A lone phenylalanine stood out on the target, a bacterial type II secretion system protein E domain-containing protein. Its ring projected from a strand and met side chains from two helices and a strand of the 73-residue minibinder. That binder strand paired with target strands on both sides, and a third helix covered a neighbouring hydrophobic patch.

Target sequence: MTGHQVFSTLHTNSALGAFPRLLDIGVLPDIMAGNIIGVIAQRLVRMLCVHCKEAYAPTPEERQVLGAAGAKTSYIYSAVGCARCGNKGYKGRCAVMELLVMDSDLDELVARRATARELRAAAFANDFRPLAEEGIARVLDGTTNLAEVARAIDLTGRVS

Starting binder sequence: QNPRELMKNIAEILEKIKKEEGINDPEEIRKKKEKLAKLGEKLEKESPYNYTIIFIGPPRKIIERLKKKLEQQ

Here is the predicted structure of the unmutated complex.
């Protein structure tokens, strides 16, 4: 017996943001729990121009957003602008993706209208890697900068 | 991930699951593949790389297999 697979799209900044959005449009928690099996969210960030990006030491505020890696990082990169990038400082875009895999703990929390904080904690316990983690990795390896990550990606939990 | 490529990966996983389950309904498989391909085309035109997709319905193993496939890329 094949499952009845339905795929639907939403405008959210994160996979976990799908649940409050679905509540807003009238989907009952009992319908979501046990029927939604996963959520993918993908976002684009602009890539720094490789010809003109410049290294600098992160500020204390930037190190806080970078997390544990921020304490160890000597340099991240800024957008500058040159003839090769049309003076924008960026050329091209890369995607960051997260996949939320539902389990029984997440289903129970959704059914009882648990808070975003509770849902996030349960997702992390189920090996969830949020968009912010991949976005930060792209900042650390010089592909993009924190401004692009902050613009495109939900950084909840990284700002105190 | 390009949304057409994502939908193609999902279609391949679904077809493999149906084959493993012994489901012999090639018209249903074709219709599901066509629907996924159309969704991928729609997403590519409207919001090709900024999207949120909700997967509804059993079996949960489709998501586990998708996770593994994406991790290999």
């Amino acid at each position: 017996m094949t499952g009845h697979q339905v795929f639907s799209t939403l405008h959210t900044n994160s996979a976990l943001g799908a649940f409050p959005r679905l509540l807003d449009i009238g989907v009952l928690p009992d319908i979501m729990a046990g029927n939604i099996i996963g959520v993918i969210a993908q976002r684009l960030v602009r890539m720094l121009c490789v010809h003109c990006k410049e290294a600098y030491a992160p500020t204390p505020e930037e190190r806080q957003v970078l997390g544990a890696a921020g304490a160890k990082t000597s340099y991240i990169y800024s957008a500058v602008g040159c003839a090769r990038c049309g003076n924008k400082g960026y050329k091209g875009r890369c995607a960051v993706m997260e996949l939320l895999v539902m389990d029984s703990d997440l289903d129970e929390l959704v059914a009882r209208r648990a808070t975003a904080r509770e849902l996030r904690a349960a997702a992390f316990a189920n090996d969830f890697r949020p968009l912010a983690e991949e976005g930060i990795a792209r900042v650390l390896d010089g592909t993009t900068n924190l401004a692009e990550v902050a613009r495109a990606i939900d950084l909840t939990g990284r700002v105190s | 991930q390009n949304p057409r490529e994502l939908m193609k990966n999902i279609a391949e996983i679904l077809e493999k699951i149906k084959k493993e389950e012994g489901i012999n309904d090639p018209e249903e498989i074709r219709k599901k593949k066509e629907k996924l391909a159309k969704l991928g085309e729609k997403l590519e035109k409207e919001s090709p790389y900024n999207y949120t997709i909700i997967f509804i319905g059993p079996p949960r193993k489709i998501i586990e297999r998708l996770k593994k496939k994406l991790e290999q890329q």

Every structure below, and every gain, loss or tie in binding, was estimated by computation rather than measured.

## Mutant 1: Gly57 to Trp

Binder Gly57, in the loop after the strand, made backbone hydrogen bonds to target Gln5 and Asn35. With Trp there, predicted binding was greatly diminished, and the starting design remained the current lead. The mutant could not be placed reliably on the target. Perhaps the turn lacked room for an indole ring or needed glycine's backbone freedom.

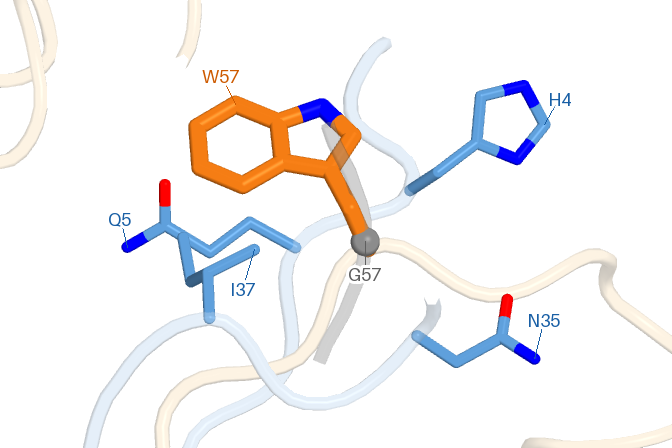
Gly57 to Trp near target Gln5 and Asn35, with the old residue gray, the new one orange and target residues blue. Each close-up shows one of several predicted models, with close polar atoms joined by dashes; the text counts only contacts that most of the models share.

## Mutant 2: Ile54 to Glu

In the binder strand, Ile54 paired with the backbone of target Ser8 and nestled among Leu10, Leu22 and Ile36. Changing it to Glu sharply reduced predicted binding relative to the current lead. No dependable complex emerged, probably because burying a carboxylate among hydrocarbon side chains strips away its water without compensation.

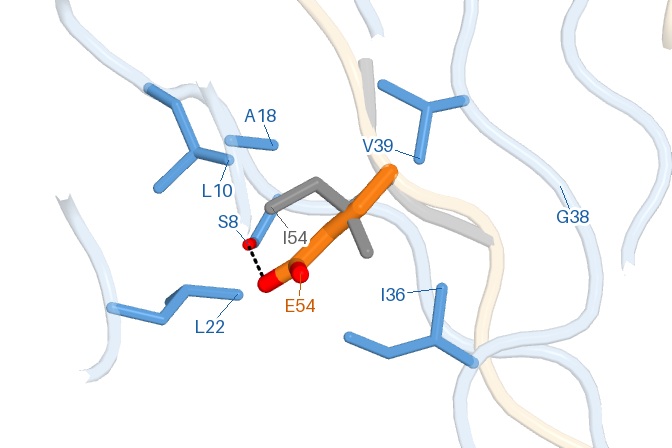
Ile54 to Glu among target Leu10, Leu22 and Ile36.

## Mutant 3: Tyr51 to Asn

Binder Tyr51, also in the strand, lay against target Gln42 and hydrogen-bonded to it through both backbone and side chain. When Asn replaced it, computed binding went far down, and the change was dropped. The binding mode became uncertain. Asn may have been too short to maintain side-chain contacts across the sheet.

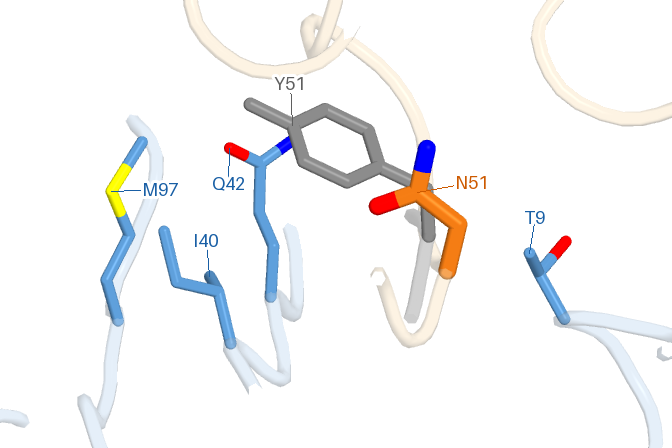
Tyr51 to Asn beside target Thr9 and Gln42.

## Mutant 4: Lys32 to Met and Ile56 to Glu

Lys32, in the binder's second helix, only grazed target Thr2 and Gly3. Binder Ile56 ended the strand, pairing with target Val6 and touching Asn35. The double mutant was predicted to perform better than the current lead and replaced it.

Met32 now rested on target Phe7, a good partner for a flexible, nonpolar side chain. Glu56 kept the backbone pairing and contacted target Asn35 and Ile36, its charge perhaps tolerated because water could reach the strand's end. Neither change was tested alone.

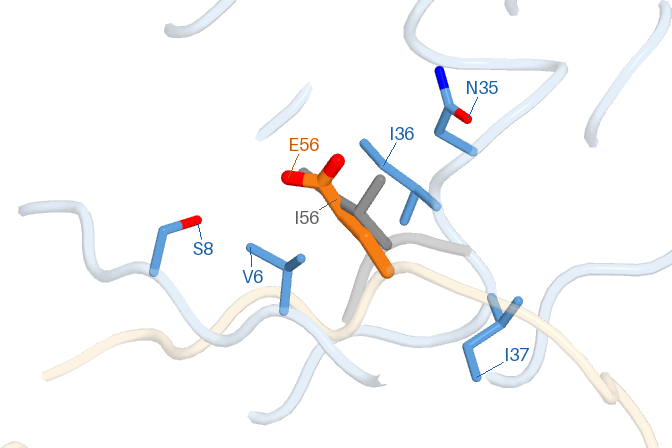
Ile56 to Glu beside target Val6, Asn35 and Ile36.

## Mutant 5: Pro58 to Met

Binder Pro58, in the loop before the third helix, made a backbone hydrogen bond to target Gln5. With Met, the modelled interface was likely better than that of the current lead, and the change was kept. Met58 lay across target Gln5, Phe7 and Ile37. This added packing seemingly outweighed the loss of the hydrogen bonds from binder Gly57.

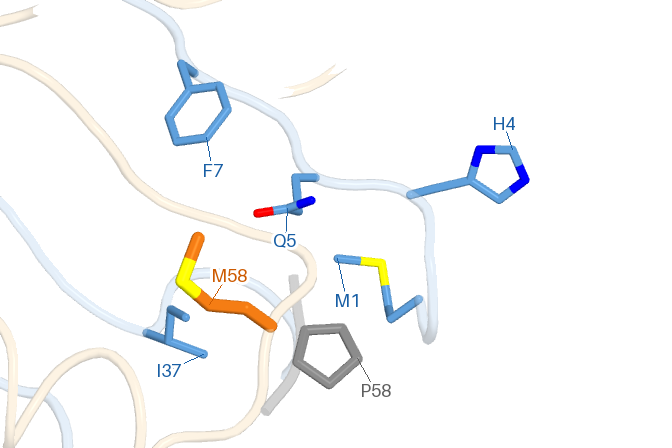
Pro58 to Met near target Gln5, Phe7 and Ile37.

## Mutant 6: Leu43 to Gln and Ile63 to Ser

Leu43, in the binder's second helix, touched target Thr9, while Ile63, in the third, sat against target Ile37 and Val101. The predicted consequence of making both polar was much weaker binding, so neither change stayed.

Gln43 shifted to target Gln42. Ser63 hydrogen-bonded to the backbone of target Ile37 but no longer reached Val101. Lost hydrophobic cover was a plausible cause, though either change could have contributed.

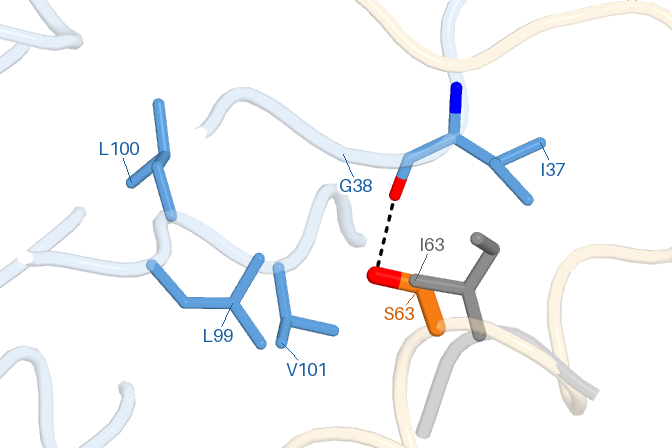
Ile63 to Ser facing target Ile37 and Val101.

## Mutant 7: Arg60 to His and Glu71 to Tyr

In the binder's third helix, Arg60 formed a salt bridge with target Asp107 and contacted Met102 and Asp103, while Glu71 brushed target Arg129. Predicted binding was roughly preserved in this mutant, and the current lead stood.

His60 kept a hydrogen bond to the backbone of target Met102 and touched Val101. Tyr71 leaned on target Arg129 and bonded to the Leu99 backbone. Either the salt bridge mattered little or the new contacts offset its loss.

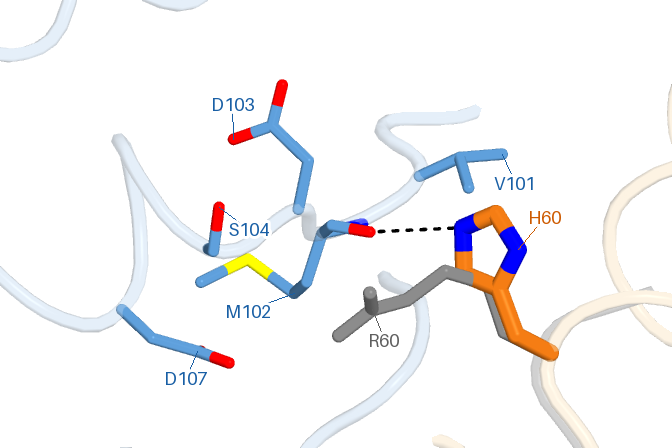
Arg60 to His near target Val101, Met102 and Asp107.

## Mutant 8: Ile63 to Thr and Leu70 to Val

Binder Ile63 covered target Ile37 and Val101, and Leu70, two helical turns on, lightly met target Ile40, Met97 and Leu99. Shrinking both cut expected binding far below that of the current lead. No trustworthy placement resulted. Thr and Val probably filled the space less well, and neither favours a helix, but their effects could not be separated.

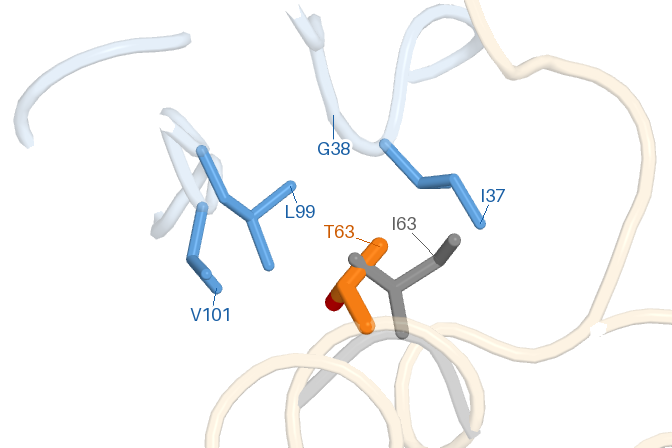
Ile63 to Thr near target Ile37, Leu99 and Val101.

## Mutant 9: Leu43 to Phe and Tyr51 to Glu

Binder Leu43 rested on target Thr9, and binder Tyr51 on target Gln42. With both changes applied, computed binding stayed about flat, and neither was carried forward.

Phe43 met target Gln42, while Glu51 kept its backbone pairing and hydrogen-bonded to target Thr9 and His11. A ring at position 51 was thus dispensable here. Glu may have reached partners that Asn could not, or Phe43 may have replaced the missing packing.

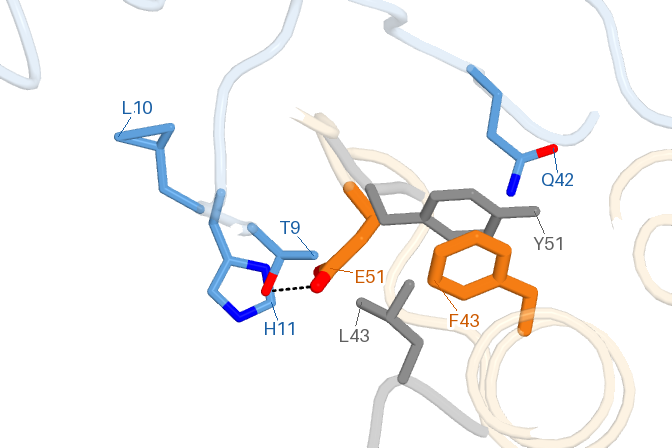
Tyr51 to Glu and Leu43 to Phe around target Thr9, His11 and Gln42.

## Mutant 10: Tyr49 to Gly and Asn50 to Arg

At the entrance to the binder strand, Tyr49 contacted target Leu44 and Arg93, and Asn50 hydrogen-bonded to target Arg43 and the Leu44 backbone. The mutant was predicted to perform on par with the current lead, which was retained.

Gly49 paired with the backbone of target Leu44. Arg50 bonded to target Asn13 and lay along His11 and Arg43, bringing two positive charges close. These gains and costs may have cancelled.

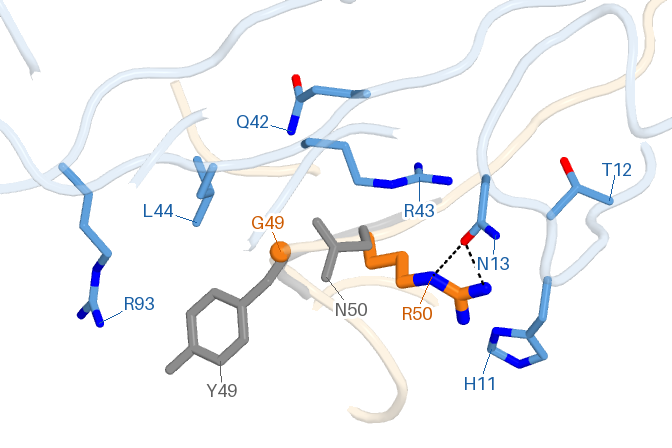
Asn50 to Arg and Tyr49 to Gly near target Asn13, Arg43 and Leu44.

## Mutant 11: Arg60 to Val and Ile63 to Phe

Binder Arg60 still held its salt bridge to target Asp107, and binder Ile63 touched target Ile37 and Val101. With Val and Phe in their places, the computed interface was likely better, making this mutant the current lead.

Val60 settled on target Ile37, and Phe63 spread over target Ile37, Gly38, Ile40 and Val101. Broader hydrophobic coverage apparently more than repaid the lost charge pair, although this comparison alone could not divide the credit.

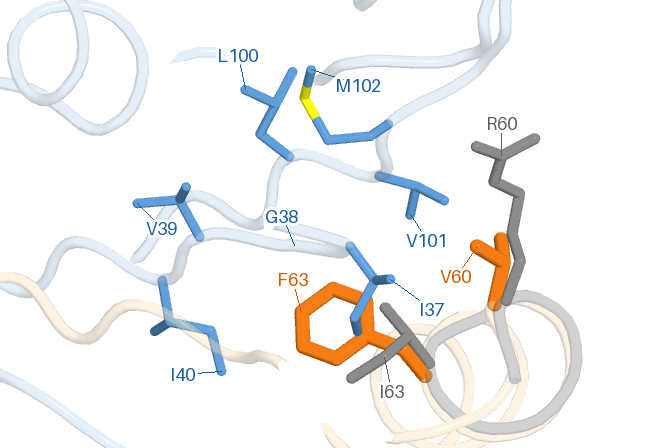
Ile63 to Phe and Arg60 to Val against target Ile37, Gly38, Ile40 and Val101.

## Mutant 12: Phe63 to Ile

This change removed the binder ring spanning target Ile37, Gly38, Ile40 and Val101, leaving Val60 in place. The consequence was greatly weakened predicted binding, so Phe stayed. Ile63 reached only target Ile37. The single change isolated the ring's value, which probably came from filling the space over Gly38, a residue with no side chain.

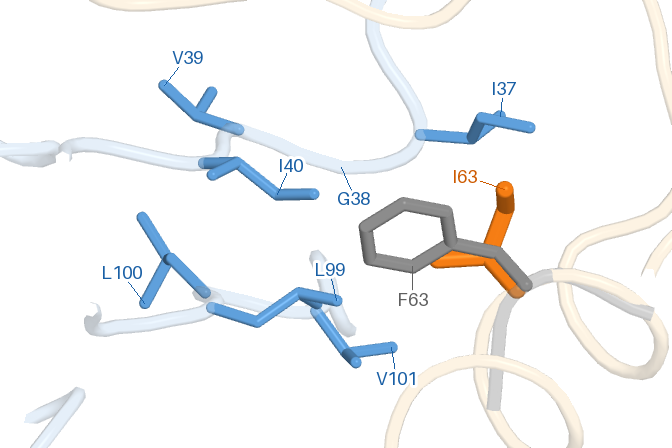
Phe63 to Ile over target Ile37, Gly38 and Ile40.

## Mutant 13: Thr52 to His

Binder Thr52 made backbone hydrogen bonds to target Thr9 and Leu10, and its hydroxyl bonded to Thr12. In the His mutant, modelled binding was severely diminished, and the change was discarded. There was no reliable structure to inspect, but an imidazole may have crowded the paired strands while forfeiting the hydroxyl's bond.

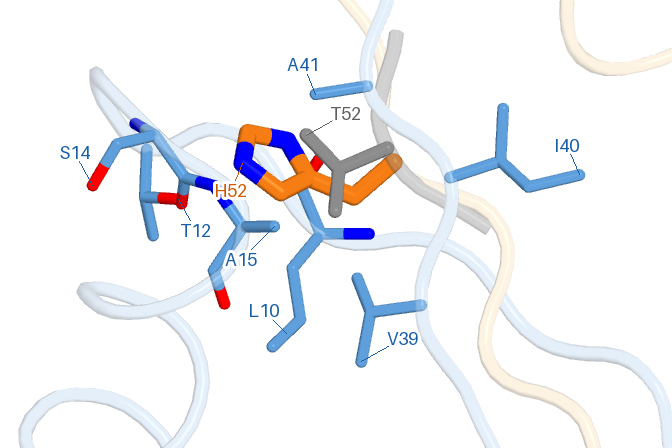
Thr52 to His beside target Leu10 and Thr12.

## Mutant 14: Leu6 to Ile and Asn50 to Arg

Leu6, in the binder's first helix, contacted target Met97, and binder Asn50 by now only rested against target Arg43. Together the changes improved predicted binding, and this mutant became the current lead.

Ile6 made only glancing contacts, while Arg50 again bonded to target Asn13 despite nearby Arg43. That bond may have helped with binder Tyr49 still present, but Arg50 was never tested alone, and the contacts did not clearly explain the gain.

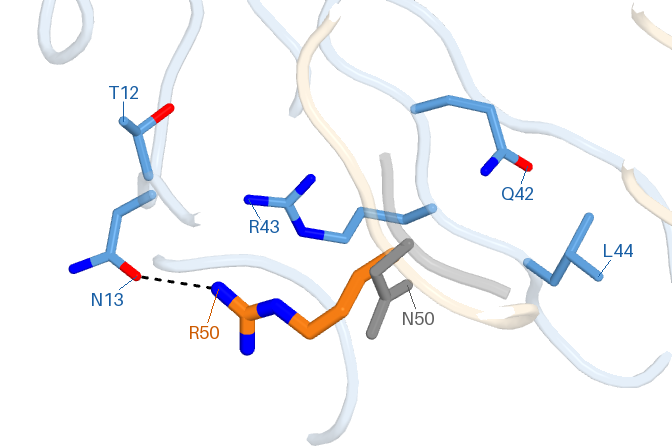
Asn50 to Arg near target Asn13 and Arg43.

## Mutant 15: Phe63 to Ile

In the updated binder, Phe63 still covered target Ile37, Gly38, Ile40 and Val101. When Ile replaced it, expected binding went down, and Phe was kept. Ile63 held on to target Val101 as well as Ile37, which might explain why the drop was smaller than in mutant 12.

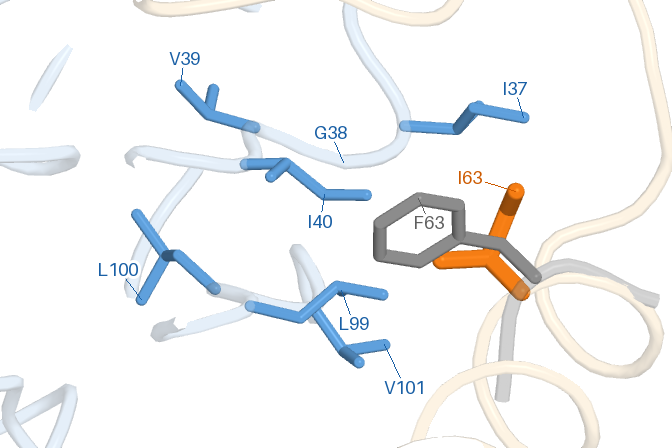
Phe63 to Ile facing target Ile37, Ile40 and Val101.

## Mutant 16: Ile10 to Arg and Leu70 to Val

Ile10, in the binder's first helix, skimmed target Ile40, and binder Leu70 lay against target Leu99. The mutant was predicted to perform far worse than the current lead and was set aside. Its position on the target was unresolved. Arg may have brought charge into nonpolar surroundings, or Val may have loosened the third helix.

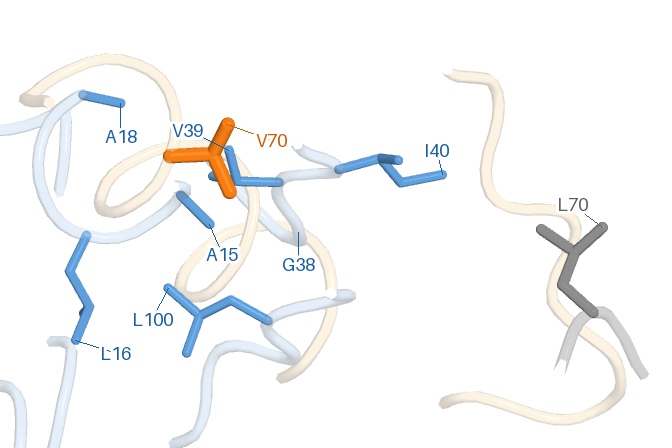
Leu70 to Val, overlaid on the earlier design's pose, with target Val39, Ile40 and Leu100.

## What the target wanted

The best design overall was mutant 14, predicted to bind far better than the start. It carried Leu6 to Ile, Lys32 to Met, Asn50 to Arg, Ile56 to Glu, Pro58 to Met, Arg60 to Val and Ile63 to Phe.

Final binder sequence: QNPREIMKNIAEILEKIKKEEGINDPEEIRKMKEKLAKLGEKLEKESPYRYTIIFEGMPVKIFERLKKKLEQQ

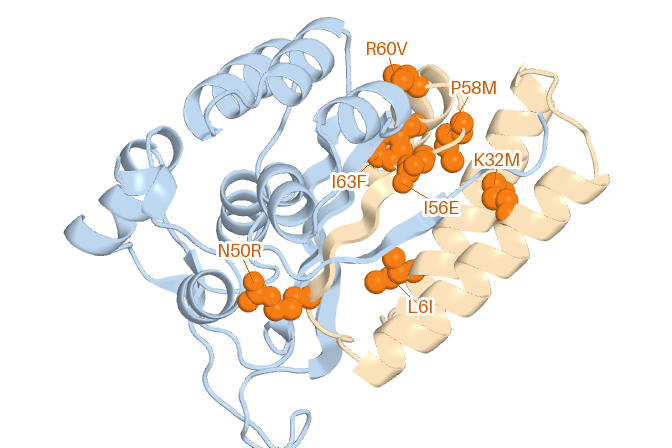
The final complex, with the target pale blue, the binder pale orange and side chains that differ from the start as orange spheres.

The predictions favoured a binder strand paired on both edges, with a small hydroxyl-bearing Thr at 52, a hydrophobic Ile at 54 and Gly at 57 just beyond it. Around that strand they favoured nonpolar cover, most clearly Met58 over target Phe7 and Ile37, and aromatic Phe63 across target Ile37, Gly38, Ile40 and Val101. Binder Met32 also met target Phe7, though it was judged only alongside Glu56.

Binder positions 50, 56 and 60 accepted quite different side chains in paired changes, and position 51 seemed to need enough length to hydrogen-bond across the sheet. The predictions argued against charge at 54, bulk at 52 or 57, Asn at 51 and smaller side chains at 63. Gln43, Arg10 and Val70 also warranted caution, although each appeared only alongside another suspect change.